A surface built largely from helices and rich in nonpolar side chains poses a problem of fit: a binder must cover the greasy groups while accommodating the hydroxyls among them. Here that surface belonged to a bacterial sulfurtransferase, possibly a single domain of it, and the binder was a nanobody. All structures and outcomes were computed, and nothing was measured.

Target sequence: MKAWDAAGFPLERIGQMSVHELNARKASLQIIDVRSPGEWKKGHVPGAQHIFVPELAKRMAELDRNKPTAVYCGSGYRASIATSILKPQGFTDLWNVPGSWEAWKKAKLPVEGVDSK

Starting nanobody: QVQLQESGGGSVQAGGSLRLSCVASGSTFIFYAMDWYRQAPGKQRELVAGILISGNTSYGDFVKGRFTISRDNAKNTVYLQMDSLKPEDTAVYYCAAFGLGGSRIYGFYWGHGTQVTVSS

The two are predicted to dock like this:
């Protein structure tokens, strides 16, 4: 058995930011949507930057590791992968968004993009 | 170097079932996440299901309870049980894995894919 229990991937070592906090702070945050391109095109958080999670390691140079950063996906699964990629690379002010896009939609917060469904 | 090998694809009539398997190999590699993606012709690759080493799972919205992902950590193998298949599920299914290599390099690794064809 590999020791992946608390081996540096637990989300509890990352800040947790509700969708309401994200909405209030979005103009001051680097916001990364790690969902698929199809999901992105159906609507996303205003001001988010899209980087599909399998591409994140190759594209992280597009990000400023000194900015406070929030990462979201559909439900949180892919965001946990994304934070595991970013944290060891010097993103020290890093936030998970509990419930991710599903929580954002449930809270009826603003949506950017062409197709909001 | 990590290699992912899918198996279990094939042709089935609508309403049928298939079970996909993916075996990951590579010395000293630790797999945090093992996922299934799919890509139909003319479409972009989309997450079908994923499972973390902890056992936590996630499913794409289109799955609607029809598929079940599981993993056997001792065998570095991920499974996708696909029930109630629809013609819309026709695609190449790709195994993907994320984790640490022997040099602590983070990476996403992809299998070559296995075709699933669901005829009406």
């Amino acid at each position: 058995m590999k020791a992946w229990d608390a081996a540096g991937f637990p989300l509890e070592r990352i800040g947790q930011m509700s969708v309401h906090e994200l909405n209030a702070r979005k103009a001051s945050l680097q916001i990364i949507d790690v969902r698929s391109p199809g999901e992105w095109k159906k609507g996303h958080v205003p001001g988010a930057q899209h980087i599909f999670v399998p591409e994140l390691a190759k594209r992280m140079a597009e990000l400023d590791r000194n900015k406070p950063t929030a990462v979201y996906c559909g439900s949180g699964y892919r965001a946990s992968i994304a934070t595991s990629i970013l944290k060891p690379q010097g993103f020290t002010d890093l936030w998970n968004v509990p419930g991710s896009w599903e929580a954002w939609k449930k809270a009826k917060l603003p949506v950017e993009g062409v197709d909001s469904k | 170097q990590v290699q992912l090998q899918e198996s279990g694809g094939g042709s089935v009539q609508a309403g049928g079932s298939l079970r996909l398997s993916c075996v990951a190999s590579g010395s000293t590699f630790i797999f945090y996440a093992m996922d299934w993606y799919r890509q139909a012709p003319g479409k972009q690759r989309e997450l079908v299901a994923g499972i973390l080493i902890s056992g936590n799972t996630s499913y794409g919205d289109f799955v609607k309870g029809r598929f079940t992902i599981s993993r056997d950590n001792a065998k570095n193998t991920v499974y996708l049980q696909m029930d109630s298949l629809k013609p819309e599920d026709t695609a190449v299914y790709y195994c993907a894995a994320f984790g640490l290599g022997g040099s602590r390099i983070y990476g996403f690794y992809w299998g070559h894919g296995t075709q699933v064809t669901v005829s009406s």

Numbering is sequential along each chain and follows no antibody scheme. Initially, binder Y32, A33, F98 and F108 gathered around target I81, while binder D35 and the backbone of I51 hydrogen-bonded to target Y77. Framework residues Y37 and W110 rested on target F52 and P54, respectively.

## Mutant 1: S58→G and R104→L

Owing to S58→G and R104→L, the complex was predicted to strengthen. In CDR2, glycine gave up most of serine's contact with target Y77, while CDR3 position 104 had no lasting contact before or after. Binder D61 also ceased to lie near target E102. Relief of that repulsion may have helped, although neither mutation was tested alone. This mutant became the working design.

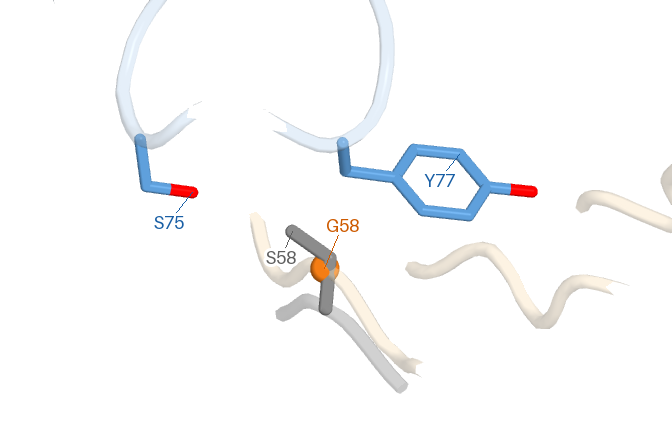
S58→G beside target S75 and Y77, with the old side chain gray, the new residue orange and target residues blue. The close-ups each come from a single predicted structure, whose polar contacts are dashed; only those that persist from model to model count as bonds in the text.

## Mutant 2: G50→R

For the G50→R mutant, the predicted strength of binding persisted at about the same level. This CDR2 glycine had only grazed target Y77, whereas arginine hydrogen-bonded to target S80 and S84 and lay against I81. The nanobody also sat differently, so the new bonds perhaps just exchanged one fit for another. G50 was retained.

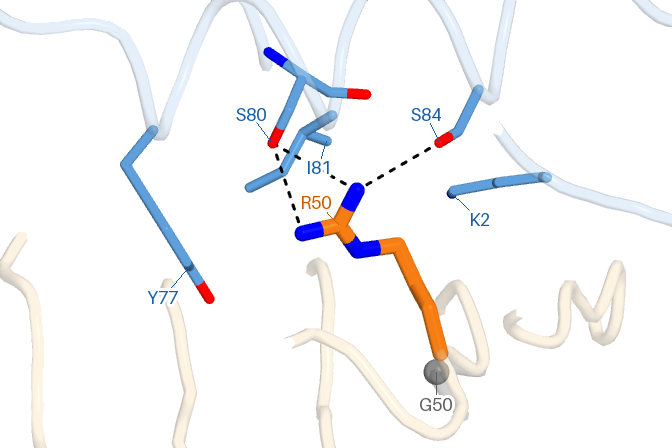
G50→R near target K2, Y77, S80, I81 and S84, with the old binder laid onto the new pose.

## Mutant 3: Y32→F and F98→R

One would expect the mutant with Y32→F and F98→R to bind far more weakly than the working design. Y32 in CDR1 had touched target A7 and I81, and F98 in CDR3 had covered target I81 and I85. The mutant could not be placed reliably and was dropped. A charge facing isoleucines was a plausible cause, but the lost hydroxyl could also have mattered.

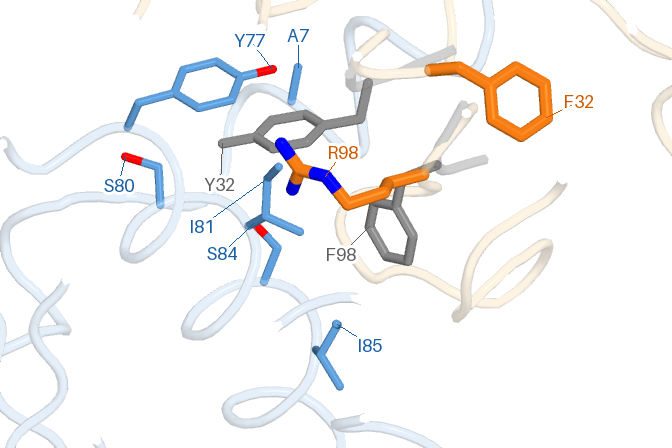
F98→R and Y32→F laid onto the earlier pose, near target A7, Y77, S80, I81, S84 and I85.

## Mutant 4: F108→Y

Basically, F108→Y pushed predicted binding upward. The CDR3 ring stayed on target P54 and now also reached I81. Elsewhere, binder Y32 gained contact with target S84, and binder Y106 left target P88. No hydrogen bond appeared for the added hydroxyl, suggesting that the benefit lay in how the ring sat. The mutation was carried forward.

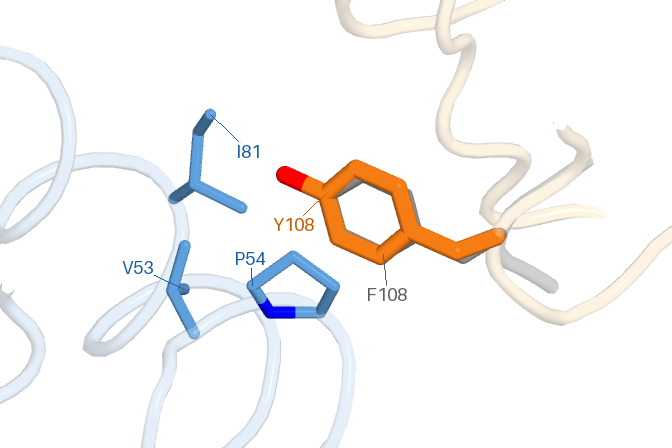
F108→Y beside target V53, P54 and I81.

## Mutant 5: G50→F and L100→Y

With G50→F and L100→Y, the modelled complex weakened sharply. Binder G50 and CDR3 residue L100 had merely brushed target Y77 and S84, respectively. The new rings may have crowded the interface, but no trustworthy arrangement emerged to show it. Neither was kept.

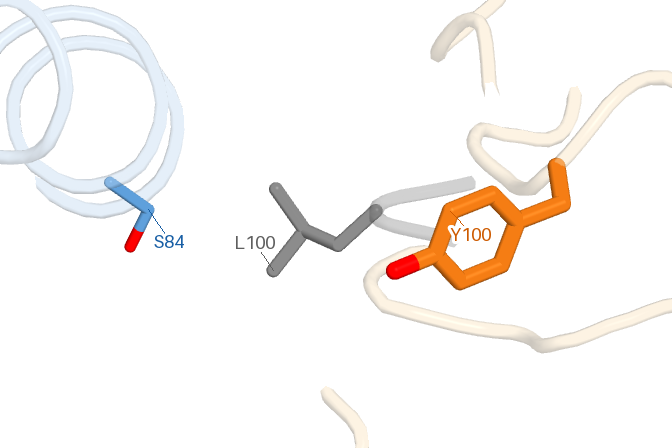
L100→Y laid onto the earlier pose, beside target S84.

## Mutant 6: A33→I

For the A33→I mutant, computed binding strength shrank greatly. This CDR1 position still touched target I81 and added A6, but neighboring binder Y32 lost its packing against target I81 and S84. The branched side chain apparently took up room that the loop needed, and alanine stayed.

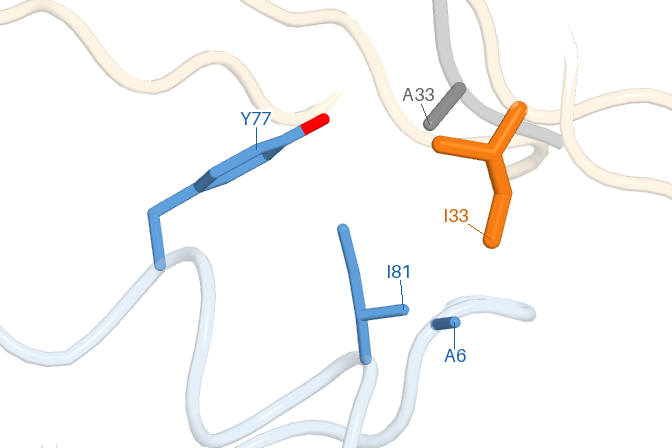
A33→I among target A6, Y77 and I81.

## Mutant 7: G50→L and F98→Q

The mutant with G50→L and F98→Q was expected to hold the target much more weakly than the working design. Its placement was uncertain, leaving the new contacts unknown. Glutamine probably covered target I81 and I85 less well than phenylalanine had, though added bulk near target Y77 could also have hurt. Both mutations were discarded.

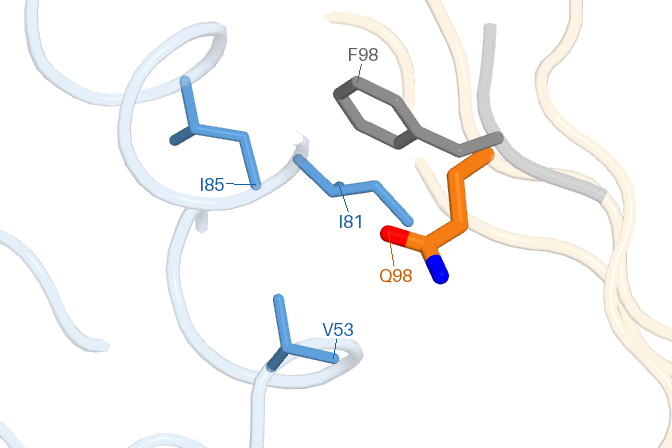
F98→Q laid onto the earlier pose, near target V53, I81 and I85.

## Mutant 8: G99→A and L100→V

Together, G99→A and L100→V pushed modelled binding upward. In CDR3, valine settled against target F9, whereas leucine had only skimmed target S84. Position 99 made no stable contact either way, although alanine may have stiffened the loop. Their contributions could not be separated, and both entered the working design.

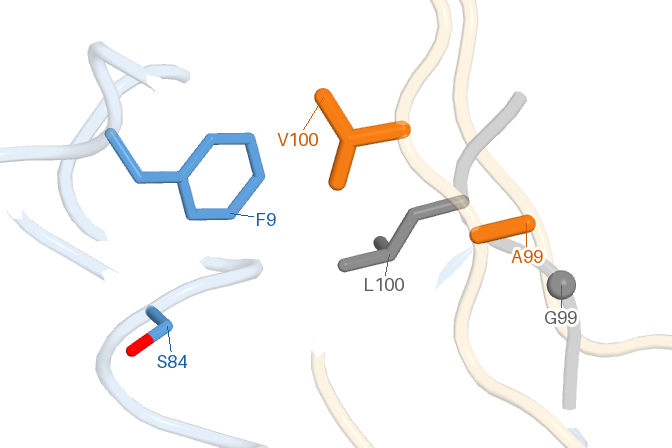
L100→V and G99→A with target F9 and S84.

## Mutant 9: I53→R and G101→D

After I53→R and G101→D, the complex was predicted to stay about as stable as before. Neither CDR2 position 53 nor CDR3 position 101 engaged the target consistently in either form, so the new charges probably remained in water. The working design was unchanged.

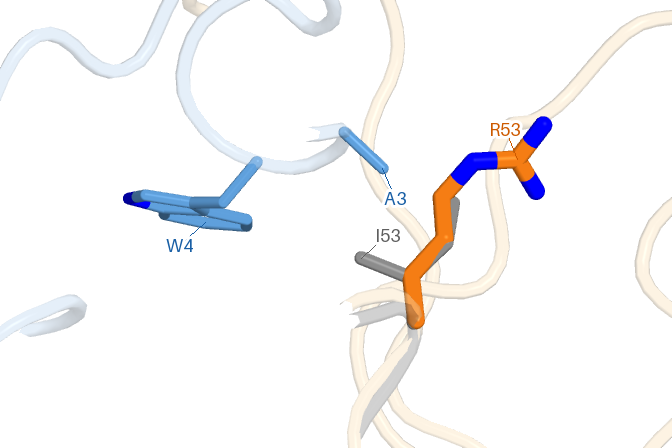
I53→R with target A3 and W4.

## Mutant 10: F29→L and N56→G

For the mutant with F29→L and N56→G, predicted affinity fell steeply. CDR1 position 29 still lacked a regular partner, and CDR2 position 56 still just grazed target Y77, so their own contacts did not explain the loss. However, binder A33 and L52 both left target I81, while binder L52 and V100 picked up target A6 and A7, respectively. This suggested altered loop shapes, and the pair was set aside.

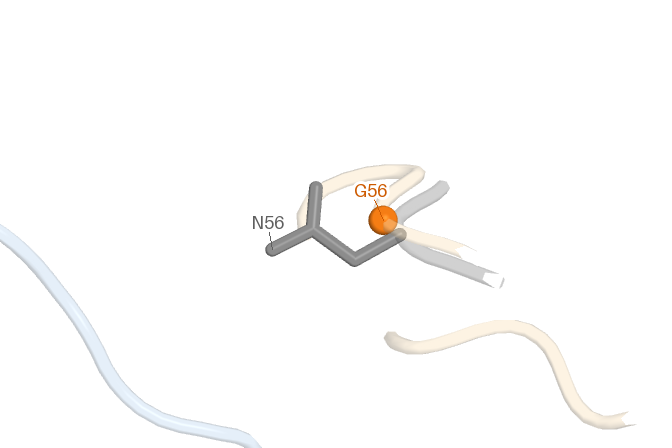
N56→G, with no target residue close enough to be drawn.

## Mutant 11: I53→R

One would expect I53→R alone to leave binding about as tight as in the working design. Again, neither side chain found a steady partner on the target. The result implied that G101→D had also mattered little in mutant 9. Isoleucine was retained.

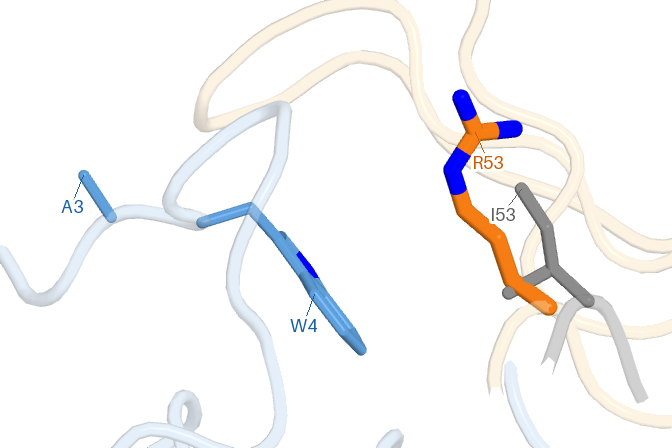
I53→R alongside target A3 and W4.

## Mutant 12: L52→V and G58→Q

In short, L52→V and G58→Q drove predicted binding far downward. Binder L52 had bridged target Y77 and I81, while G58 had scarcely met that tyrosine. Valine may have been too short or glutamine too large, but the mutant gave no dependable structure to distinguish these explanations. Neither was adopted.

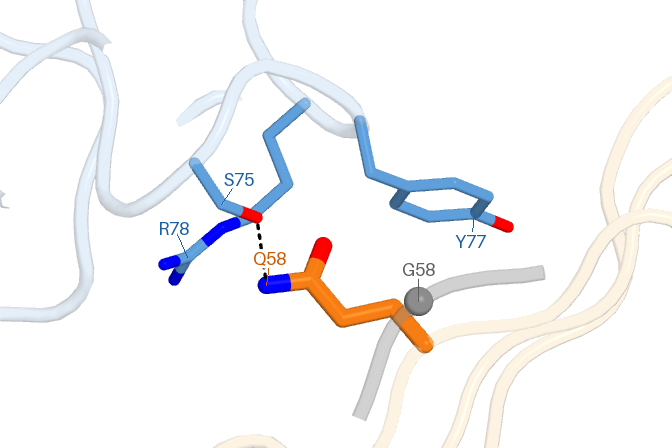
G58→Q near target S75, Y77 and R78.

## Mutant 13: I51→F and L52→W

Owing to I51→F and L52→W in CDR2, the computed complex weakened greatly. Position 51 kept its backbone hydrogen bond to target Y77. Tryptophan stayed on target I81 but traded Y77 for W4, perhaps because it could not fit where leucine had. Either mutation could have caused the loss, and both were dropped.

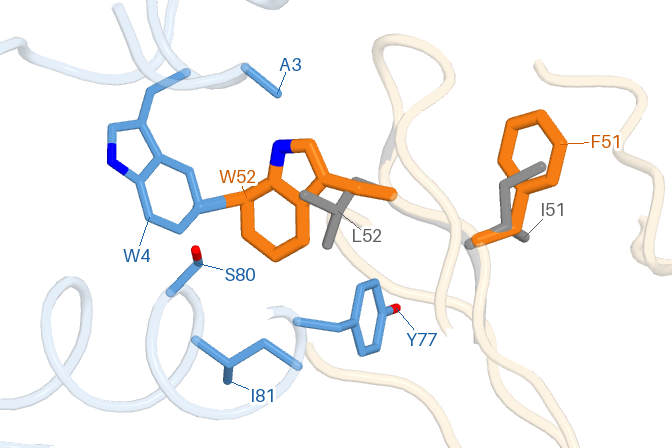
L52→W and I51→F with target A3, W4, Y77, S80 and I81.

## Mutant 14: G50→R and Y108→D

For the mutant with G50→R and Y108→D, modelled binding strength shrank drastically. Arginine again reached target S80, I81 and S84 in an altered pose. Aspartate touched target Y77, abandoning the ring's contacts with target P54 and I81. Since G50→R had been neutral in an earlier working design, the missing ring was the likelier cause. The pair was not kept.

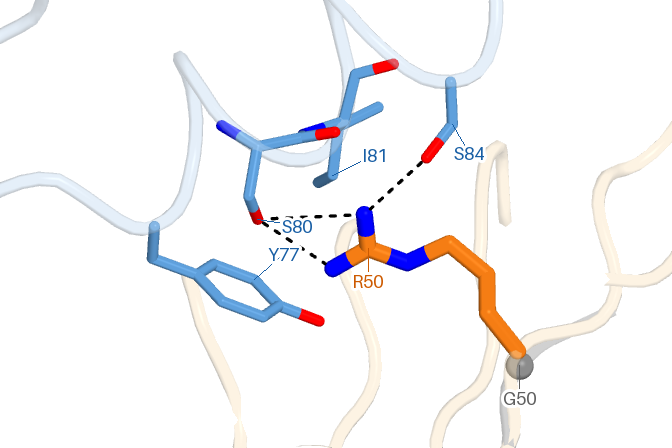
G50→R near target Y77, S80, I81 and S84, with the old binder laid onto the new pose.

## Mutant 15: Y32→M and G58→L

The mutant with Y32→M and G58→L was expected to bind far less tightly than the working design. Methionine lacked tyrosine's hydrogen bond to target S84 and lay against target A3, W4 and A7. Leucine pressed on target Y77, while binder L47 and L52 lost target R78 and I81, respectively. The new packing apparently failed to compensate, and neither mutation advanced.

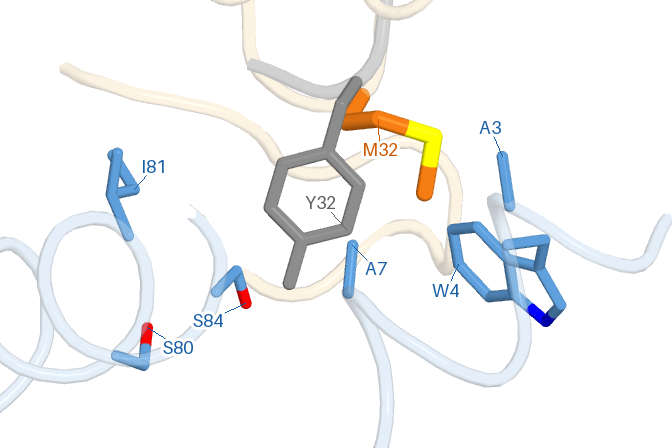
Y32→M with target A3, W4, A7, S80, I81 and S84.

## Mutant 16: L52→Y

By itself, L52→Y pushed predicted binding steeply downward. Tyrosine preserved leucine's contacts with target Y77 and I81 and added a hydrogen bond to the Y77 backbone, so the contacts did not explain the result. Strain from the rigid ring was one possibility. Leucine stayed.

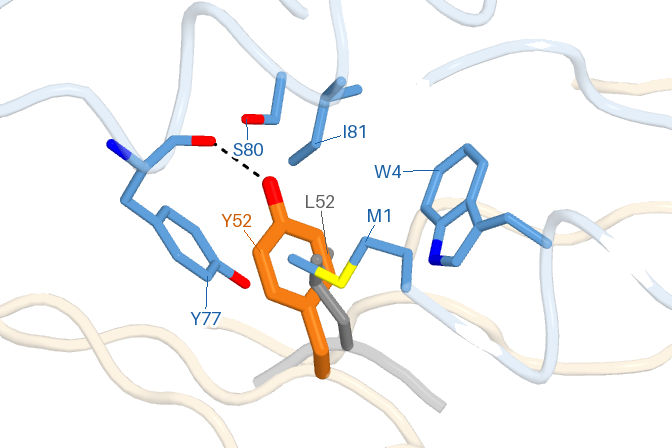
L52→Y among target M1, W4, Y77, S80 and I81.

## What the target favored

The best design was mutant 8, which carried S58→G, G99→A, L100→V, R104→L and F108→Y. Its interface was confidently modelled, and it was predicted to bind far better than the starting nanobody.

Final sequence: QVQLQESGGGSVQAGGSLRLSCVASGSTFIFYAMDWYRQAPGKQRELVAGILISGNTGYGDFVKGRFTISRDNAKNTVYLQMDSLKPEDTAVYYCAAFAVGGSLIYGYYWGHGTQVTVSS

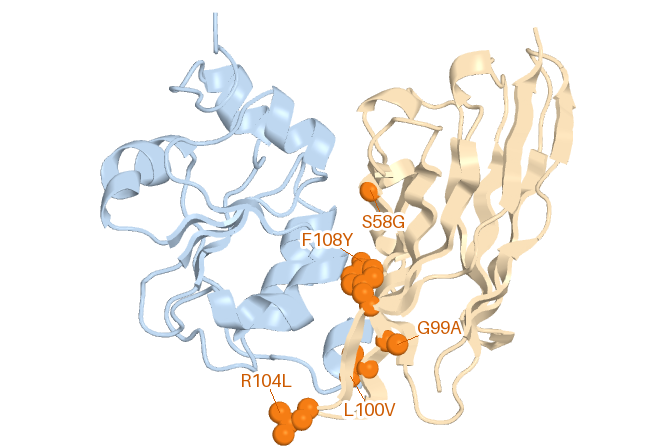
The final complex, with the target pale blue, the binder pale orange and side chains that differ from the start as orange spheres.

The predictions favored closely fitted nonpolar cover for target I81: a small alanine at binder position 33, leucine at 52 and tyrosine at 108, each supported by a single mutation. Paired mutations gave less direct support for phenylalanine at 98, tyrosine at 32 facing target S84, glycine at 58, and valine at 100 against target F9.

Several other contacts were present but never tested. Binder D35 hydrogen-bonded to target Y77, and binder Y106 to target Q89 while covering A57 and I85. Framework Y37 and W110 lay on the target's F52 and P54 patch.

The predictions argued against enlarging binder A33, replacing L52, or putting strongly polar or charged side chains at 98 and 108. Charges at 53 and 101 were tolerated, but changing 29 and 56 together was costly despite their minimal contact. Extra hydrogen bonds from positions 50 and 52 brought no predicted gain, so preserving the fit around target Y77 and I81 appeared to matter more than adding contacts.